The target is TagO, a bacterial protein associated with the type VI secretion system, and the starting design is a 74-residue minibinder. All structures and binding effects described here are computed, and none is measured.

Target sequence: MAKSGIIALAAAALLGSNTIGAAQDETRAALGRCAAIAADADRLKCFDQLARPVPPASGSAPIWEVQTEISPVDDSRIVNVTQKPVEPWGEQRVALTIRCFEGQTSLSVSRDSLLAVGRTAKVIVRIDRQPATEGQWTIATTSQEAILPENAIGFLRALPSTGRLFIRVEGVRNLRFEGTFRLEGVNEIRRTVGEACRWPPPSASRPPAGR

Starting binder: MLSEEDLKDIDALIEALVRFFNQHYKGGFKGKLPPEDEEFIRKMVREFLGDDEYSEKIYKYVKKEVVKRLKELQ

Computed backbone of the complex, before any changes:
Amino acid sequence: MAKSGIIALAAAALLGSNTIGAAQDETRAALGRCAAIAADADRLKCFDQLARPVPPASGSAPIWEVQTEISPVDDSRIVNVTQKPVEPWGEQRVALTIRCFEGQTSLSVSRDSLLAVGRTAKVIVRIDRQPATEGQWTIATTSQEAILPENAIGFLRALPSTGRLFIRVEGVRNLRFEGTFRLEGVNEIRRTVGEACRWPPPSASRPPAGR
Amino acid sequence: MLSEEDLKDIDALIEALVRFFNQHYKGGFKGKLPPEDEEFIRKMVREFLGDDEYSEKIYKYVKKEVVKRLKELQ
Repeated sequence: MAKSGIIALAAAALLGSNTIGAAQDETRAALGRCAAIAADADRLKCFDQLARPVPPASGSAPIWEVQTEISPVDDSRIVNVTQKPVEPWGEQRVALTIRCFEGQTSLSVSRDSLLAVGRTAKVIVRIDRQPATEGQWTIATTSQEAILPENAIGFLRALPSTGRLFIRVEGVRNLRFEGTFRLEGVNEIRRTVGEACRWPPPSASRPPAGR
Repeated sequence: MLSEEDLKDIDALIEALVRFFNQHYKGGFKGKLPPEDEEFIRKMVREFLGDDEYSEKIYKYVKKEVVKRLKELQ
């Protein structure tokens, strides 16, 4: 069963382990999580996000939001691909961005607030049901974004075409933020970004190069 | 009361906040944080420390240092 149409209606409840009756259960769980937030302003934002209507131009919002531009500097394609996490918890969640900019492919997670305090942070990644891995990701100068430091092309090519991607950024002290993302549609994302960024062929004998 | 490790961690938080606000204001800091930005720092100190006993005192120190260092960047 495709999860695309239900996801838009349940942007706050994108957990798809049980699709029949899942929207009511996910909505009830999301309401409970919002109600547990102590700060009034944050709780209101949480409930407002649950109540926001789905735009009518899309009976089901796409999982991946794609924006394409042309660089005024060198006419290269700029591609930004984003996904909000399936979990409805507001400021404690990260969003996923895949970007092509001036021939450079990157993958990162970010939030609207401080994400981490150092120059790097430990990031835990779990692709669907594979064992979790960890690494040190680069923290952007704004401290709002954690960037996969190398081989974004290889990482993206290794993603399965369905399932989930979990990413958690573990900062200093109690700073911990995470998101779970859906992989449906990632084949088209790889094609779009790969064309814009001129990815080398997926041959094992040819590493990503030419930068 | 605060260990050397605590002071190092707090300084790292101050530096991260200064970078965050400097980008947010695009280098045009007017010398005073608006109330919403002060509350943002208070929330970040609570998230960072996870301990309400010290968070207000540390918040006041962190806010003072953030303002000071933003002024120095002008």

The binder meets a site made mostly of loops, using two helices. On helix 1, Asp6 and Asp9 form salt bridges with target Arg173, and Asp9 also lies against target Val172. Leu13 and Ala16 rest on target Val117. Arg19 hydrogen-bonds to target Ser143 while sitting near the like charge of target Arg119, and Phe20 and Gln23 contact target Gln144 and Thr142, respectively.

On helix 2, Phe40 meets target Ser113 and Met44 meets target Leu114. Phe48 nestles against target Val172, Arg173 and Leu175, and both Phe48 and Leu49 make backbone hydrogen bonds with target Asn174.

Each step mutates the reference, meaning the best design so far, and is compared with it.

## Step 1: F20L + G28K + L33F + F48M

This combination is predicted to weaken binding, and it is not kept. The variant has no reliable placement on the target. It replaces two interface aromatics, binder Phe20 and Phe48, and changes two loop residues that have no lasting target contact. The cause could lie in the interface or the fold, and no single mutation can be blamed.

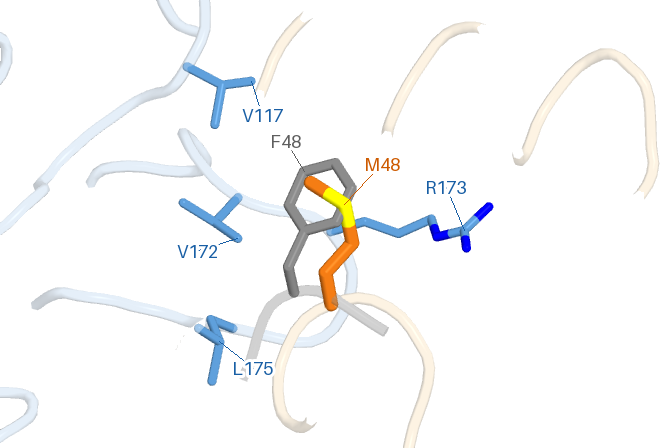
F48M beside target Val117, Val172, Arg173 and Leu175, with the old side chain gray, the new one orange and target residues blue. Dashes in these pictures mark polar contacts in a single prediction; a bond that most other predictions lack is treated as absent in the text.

## Step 2: D6E + D9E + A16P + R19Q

Predicted binding is reduced, so the reference stands. The bound arrangement becomes uncertain. The glutamates keep the charge facing target Arg173 but lengthen its reach, and Gln19 removes a positive charge beside target Ser143. Proline, opposite target Val117, lacks the backbone NH that a helix needs. It is a plausible culprit, though untested alone.

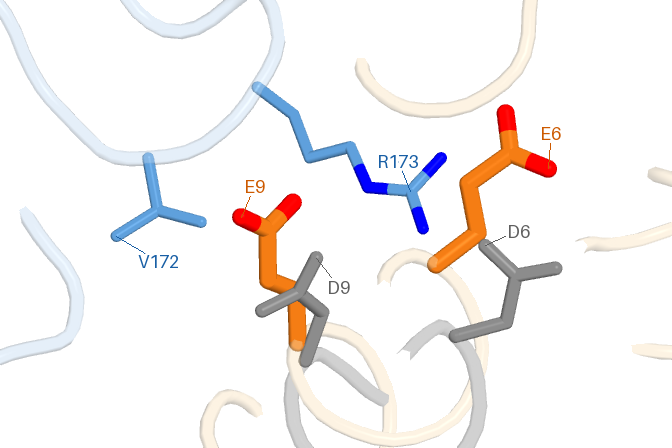
D9E and D6E near target Val172 and Arg173, with the variant laid onto the earlier pose.

## Step 3: E5S + L17I + E47H + F48D

The variant is inferior by the score and is dropped. No dependable pose emerges. Binder Glu5, Leu17 and Glu47 have at most marginal target contacts in the reference, whereas Phe48 is well engaged. Putting a short, charged aspartate against target Val172 and Leu175 may be costly, but the mutations cannot be separated.

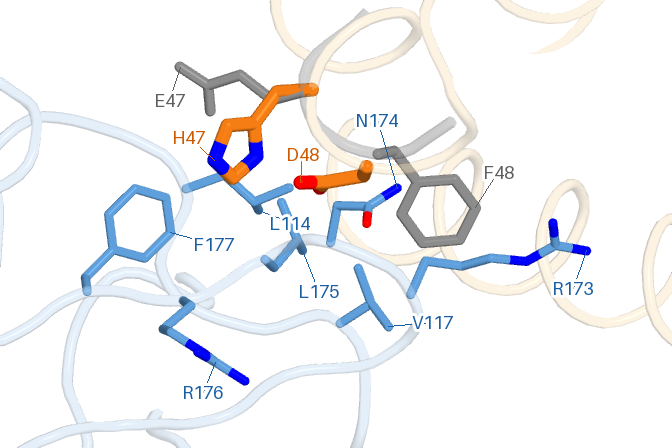
F48D and E47H overlaid on the earlier pose, near target Leu114, Val117 and Arg173 through Phe177.

## Step 4: M44Q

M44Q is predicted to strengthen binding and becomes the reference. Gln44 on helix 2 lies against target Leu114, as methionine did. Nearby, binder Leu17 now engages Leu114 too, and binder Lys43 forms a salt bridge with target Glu91, although binder Glu47 also approaches that acid. Glutamine offers similar length with a polar tip, which may suit this loop and let neighboring residues settle.

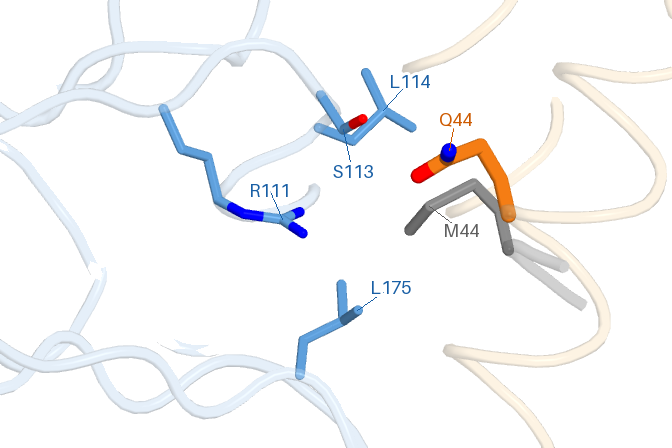
M44Q with target Arg111, Ser113, Leu114 and Leu175.

## Step 5: A16S

The predicted effect of A16S is negative, and alanine stays. Serine trades contact with target Val117 for a hydrogen bond to the backbone of target Gly118, while binder Leu17 loses its hold on target Leu114. The new bond apparently does not repay the lost nonpolar packing.

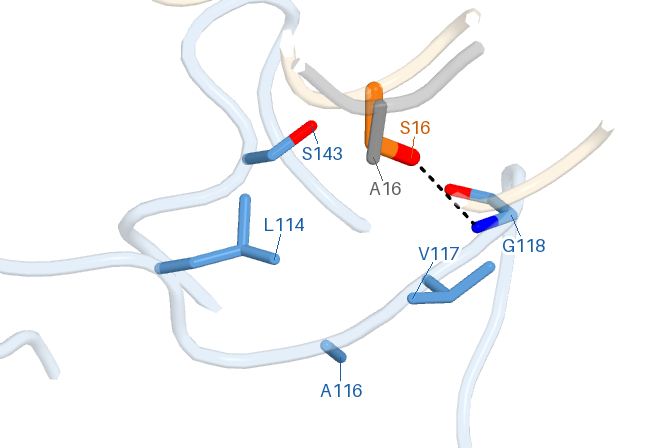
A16S among target Leu114, Ala116, Val117, Gly118 and Ser143.

## Step 6: E47S

With E47S, the binder is predicted to bind much more weakly, so Glu47 is retained. In the reference, this helix 2 glutamate forms a salt bridge with target Arg111 and lies against target Phe177. Serine only grazes target Asn174 and Leu175, and the bridge from binder Lys43 to target Glu91 also disappears. Glutamate's length and charge seem to be worth far more than any repulsion from Glu91.

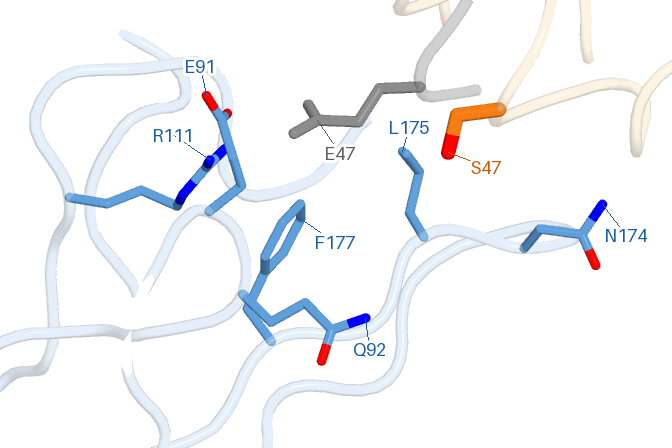
E47S with target Glu91, Gln92, Arg111, Asn174, Leu175 and Phe177.

## Step 7: R19Q

R19Q greatly reduces predicted binding and is not carried forward. It removes the like-charge pairing with target Arg119, which might be expected to help, but glutamine only brushes target Thr141. Farther away, binder Asp9 loses its packing against target Arg173, and binder Phe48 loses its backbone hydrogen bond with target Asn174. The whole binder may shift, though the local contacts do not explain so large a loss.

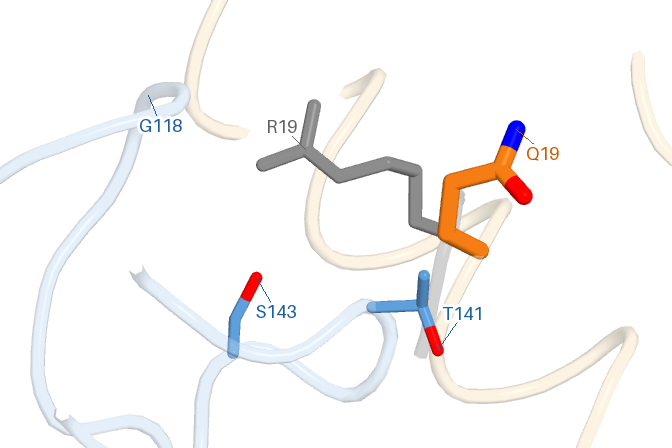
R19Q near target Gly118, Thr141 and Ser143.

## Step 8: F48M + L49F

The pair is superior by the score, and both mutations enter the reference. Met48 keeps contact with target Val172 and Arg173 but gives up Val117 and Leu175, and its backbone hydrogen bond moves from target Asn174 to Arg173. Phe49 rests against Arg173, which leucine scarcely reached, and binder Phe40 gains contact with target Leu114. An aromatic ring is a good partner for arginine, and flexible methionine may make room for it, but the credit belongs to the pair.

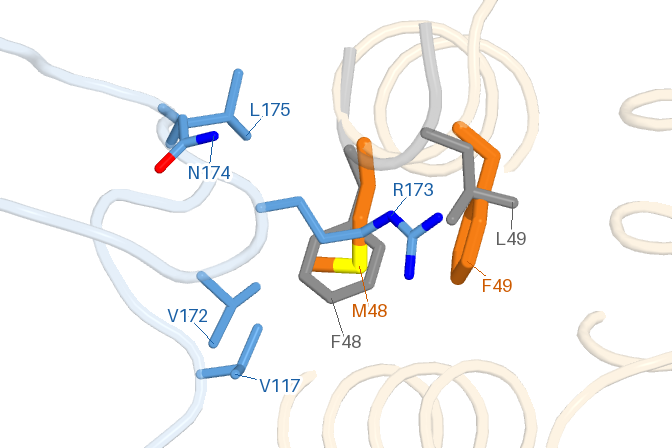
F48M and L49F with target Val117, Val172, Arg173, Asn174 and Leu175.

## Step 9: F20L

Predicted binding is improved by F20L, which is adopted. Leucine keeps the contacts from helix 1 to target Thr142 and Gln144 and gives up the one with target Leu114. A smaller nonpolar side chain may fit this loop more comfortably, although no added contact accounts for the gain.

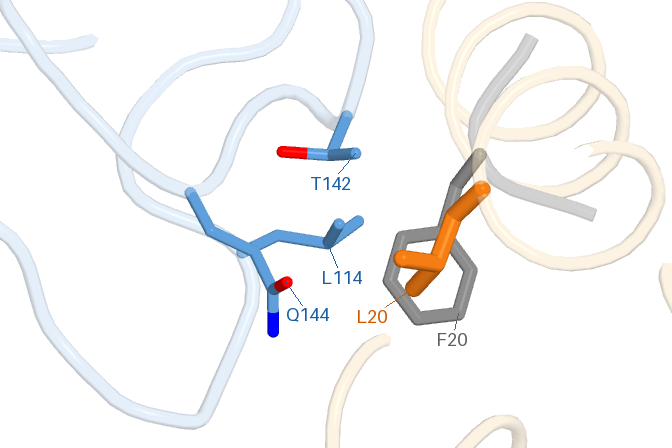
F20L facing target Leu114, Thr142 and Gln144.

## Step 10: K43N + M48E

These mutations have a strongly negative predicted effect and are discarded. The variant cannot be placed with confidence. Binder Lys43 has no persistent target contact in the current reference, while Met48 lies against target Arg173, so M48E is the likelier cause. As in step 3, an acid at position 48 accompanies a loss despite the nearby arginine, though neither step tests it alone.

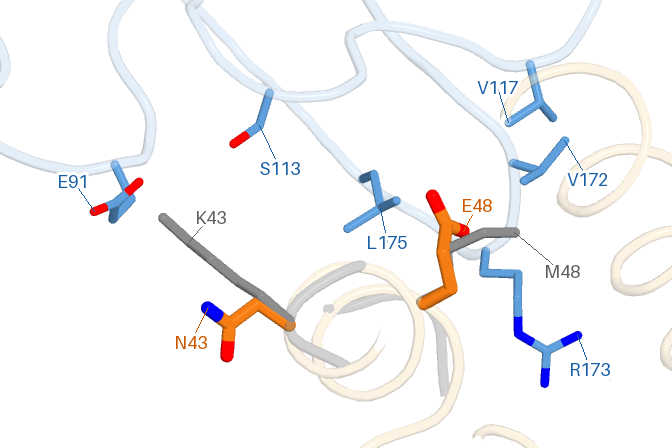
M48E and K43N laid onto the earlier pose, with target Glu91, Ser113, Val117, Val172, Arg173 and Leu175.

## Step 11: L13I

L13I leaves predicted binding essentially unchanged, and the reference keeps leucine. Leu13 only skims target Leu114 and Val117, whereas isoleucine reaches target Val172. Binder Gln44 gains a hydrogen bond and packing with target Ser113, and binder Met48 meets Leu114. However, binder Gln23 and Phe40 lose contact with target Thr142 and Leu114, respectively. The gains and losses appear to cancel.

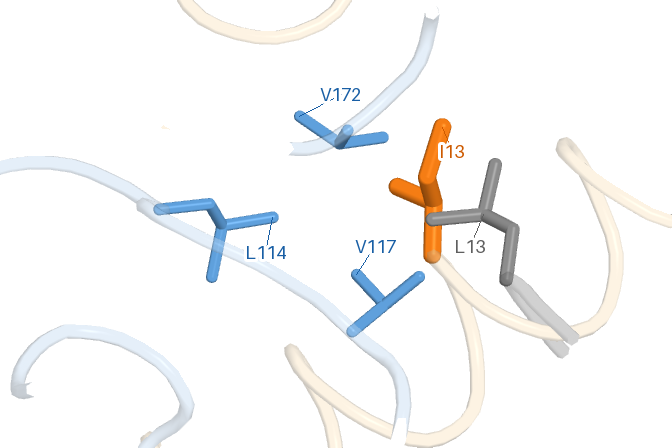
L13I near target Leu114, Val117 and Val172.

## Step 12: M1G + E5Q + Q23V + K26G

This variant is predicted to bind more tightly and takes over as the reference. Of the new residues, only Val23 makes steady target contact, resting on Thr142 as glutamine did. Binder His24 now meets target Ile7, and binder Gln44 hydrogen-bonds to target Ser113. Valine may suit the methyl group of threonine, and glycine may ease the loop after helix 1, but neither contribution is isolated.

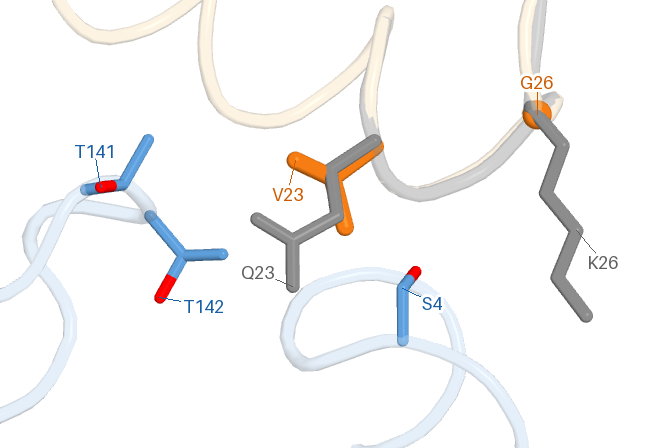
Q23V and K26G near target Ser4, Thr141 and Thr142, with the old binder laid onto the new pose.

## Step 13: E15D

E15D scores about level with the reference and is not adopted. Glu15 on helix 1 has no stable target partner, and aspartate makes only a glancing contact with target Arg119. Binder His24 loses contact with target Ile7, with little net effect.

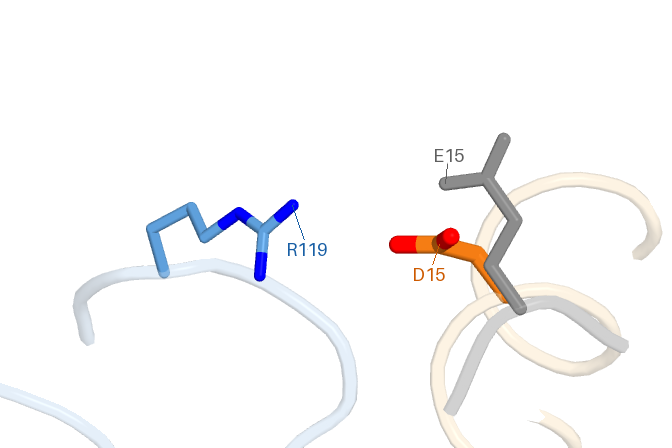
E15D beside target Arg119.

## Step 14: G28K

The predicted effect of G28K is neutral, so glycine remains. Neither residue engages the target from this binder loop. G28K, F20L and F48M have now each appeared without a loss, which casts suspicion on L33F in step 1, although the surrounding sequence differs.

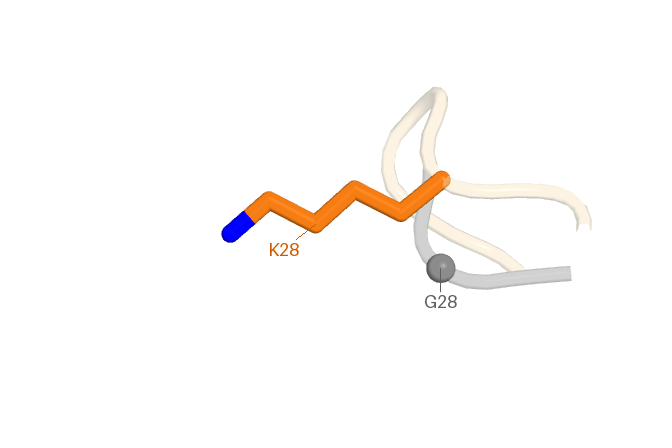
G28K, with no target residue close enough to be drawn.

## Step 15: A16V + F40L + E47I + F49S

Predicted binding is sharply reduced, and the reference is kept. No trustworthy pose remains. Valine adds bulk against target Val117, leucine replaces the ring beside target Ser113 and Leu114, isoleucine cannot form a salt bridge with target Arg111, and serine removes the ring beside target Arg173. The result agrees with step 6 on the value of binder Glu47, but any of these changes could contribute.

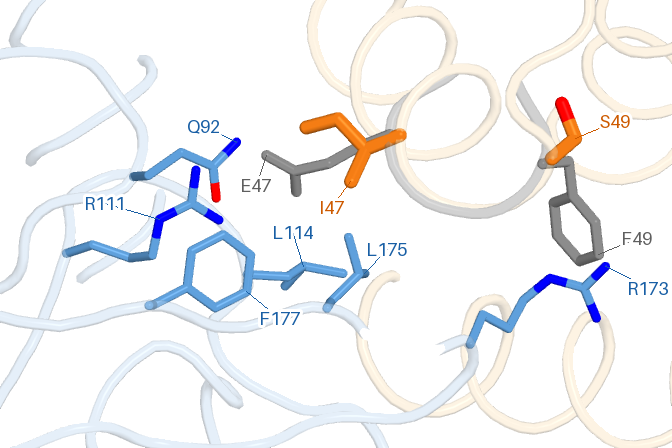
E47I and F49S overlaid on the earlier pose, with target Gln92, Arg111, Leu114, Arg173, Leu175 and Phe177.

## Step 16: H24D

H24D is predicted to weaken binding, so histidine stays. His24 on helix 1 lies against target Ile7, while aspartate finds no steady partner. Since that contact disappears at little cost in step 13, its loss is probably not the whole explanation. A negative charge may also be unwelcome near this nonpolar target helix or toward the end of helix 1.

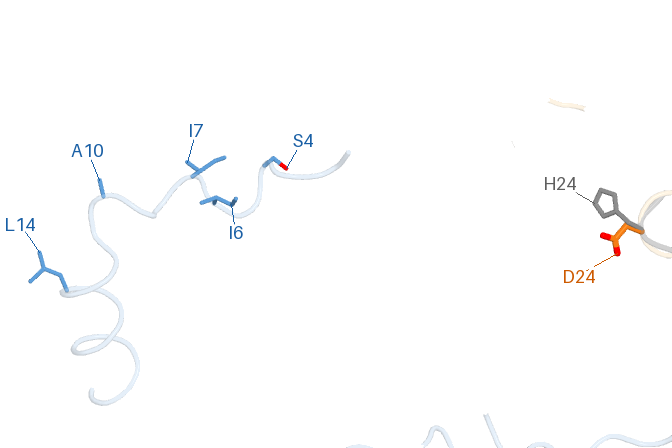
H24D near target Ser4, Ile6, Ile7, Ala10 and Leu14.

## Step 17: A12K + L17K + R19Q + F21L

The variant is far inferior by the score and is set aside. Its position on the target is unresolved. Lysines replace binder Ala12 and Leu17, which lie against nonpolar target Val117 and Leu114, respectively. R19Q, already costly alone, removes the arginine that hydrogen-bonds to target Ser143, and F21L might disturb the binder's own packing. Their separate effects are unknown.

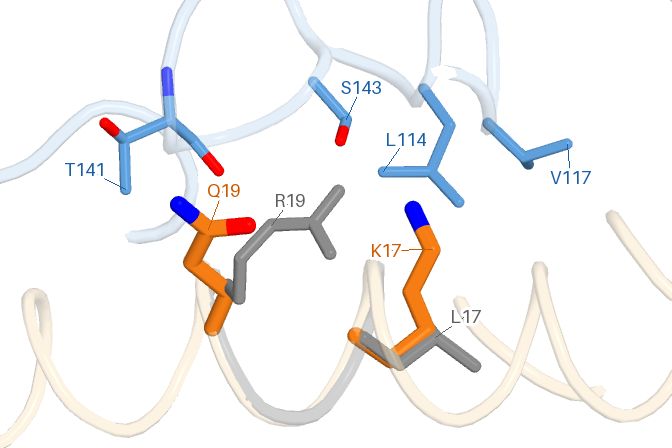
R19Q and L17K laid onto the earlier pose, with target Leu114, Val117, Thr141 and Ser143.

## The final design

The best design is the reference from step 12, carrying M1G + E5Q + F20L + Q23V + K26G + M44Q + F48M + L49F. It is far superior to the start by the score, and its interface is predicted with confidence.

Final binder: GLSEQDLKDIDALIEALVRLFNVHYGGGFKGKLPPEDEEFIRKQVREMFGDDEYSEKIYKYVKKEVVKRLKELQ

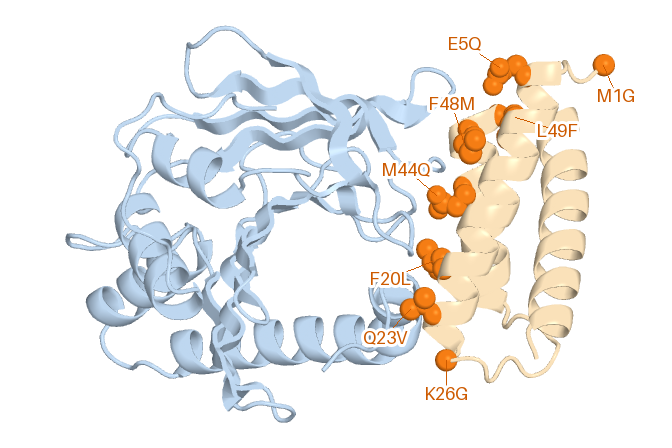
The final complex, with the target pale blue, the binder pale orange and side chains that differ from the start as orange spheres.

## What this target wants

The predictions favor acidic partners for two target arginines. Binder Asp6 and Asp9 pair with target Arg173, which is also flanked by binder Met48 and Phe49. Binder Glu47 pairs with target Arg111 and reaches target Phe177. Single mutations support Glu47 strongly, while the aspartates are never tested alone.

Around target Val117, the favored binder residues are small and nonpolar: Ala12 and Ala16. Target Leu114 takes binder Leu17 and Phe40, along with Gln44, which hydrogen-bonds to its backbone and to target Ser113. The target loop from Thr142 to Gln144 suits binder Arg19 as a hydrogen-bonding partner and Leu20 and Val23 as modest nonpolar ones. Binder His24 extends the interface to target Ile7.

The clearest changes to avoid are serine at binder position 47 and glutamine at 19, followed by serine at 16 and aspartate at 24. Combined mutations also caution, less firmly, against acids at 48, lysines at 12 and 17, and proline within helix 1. Binder positions 13, 15 and 28 accept the substitutions tried with little predicted effect.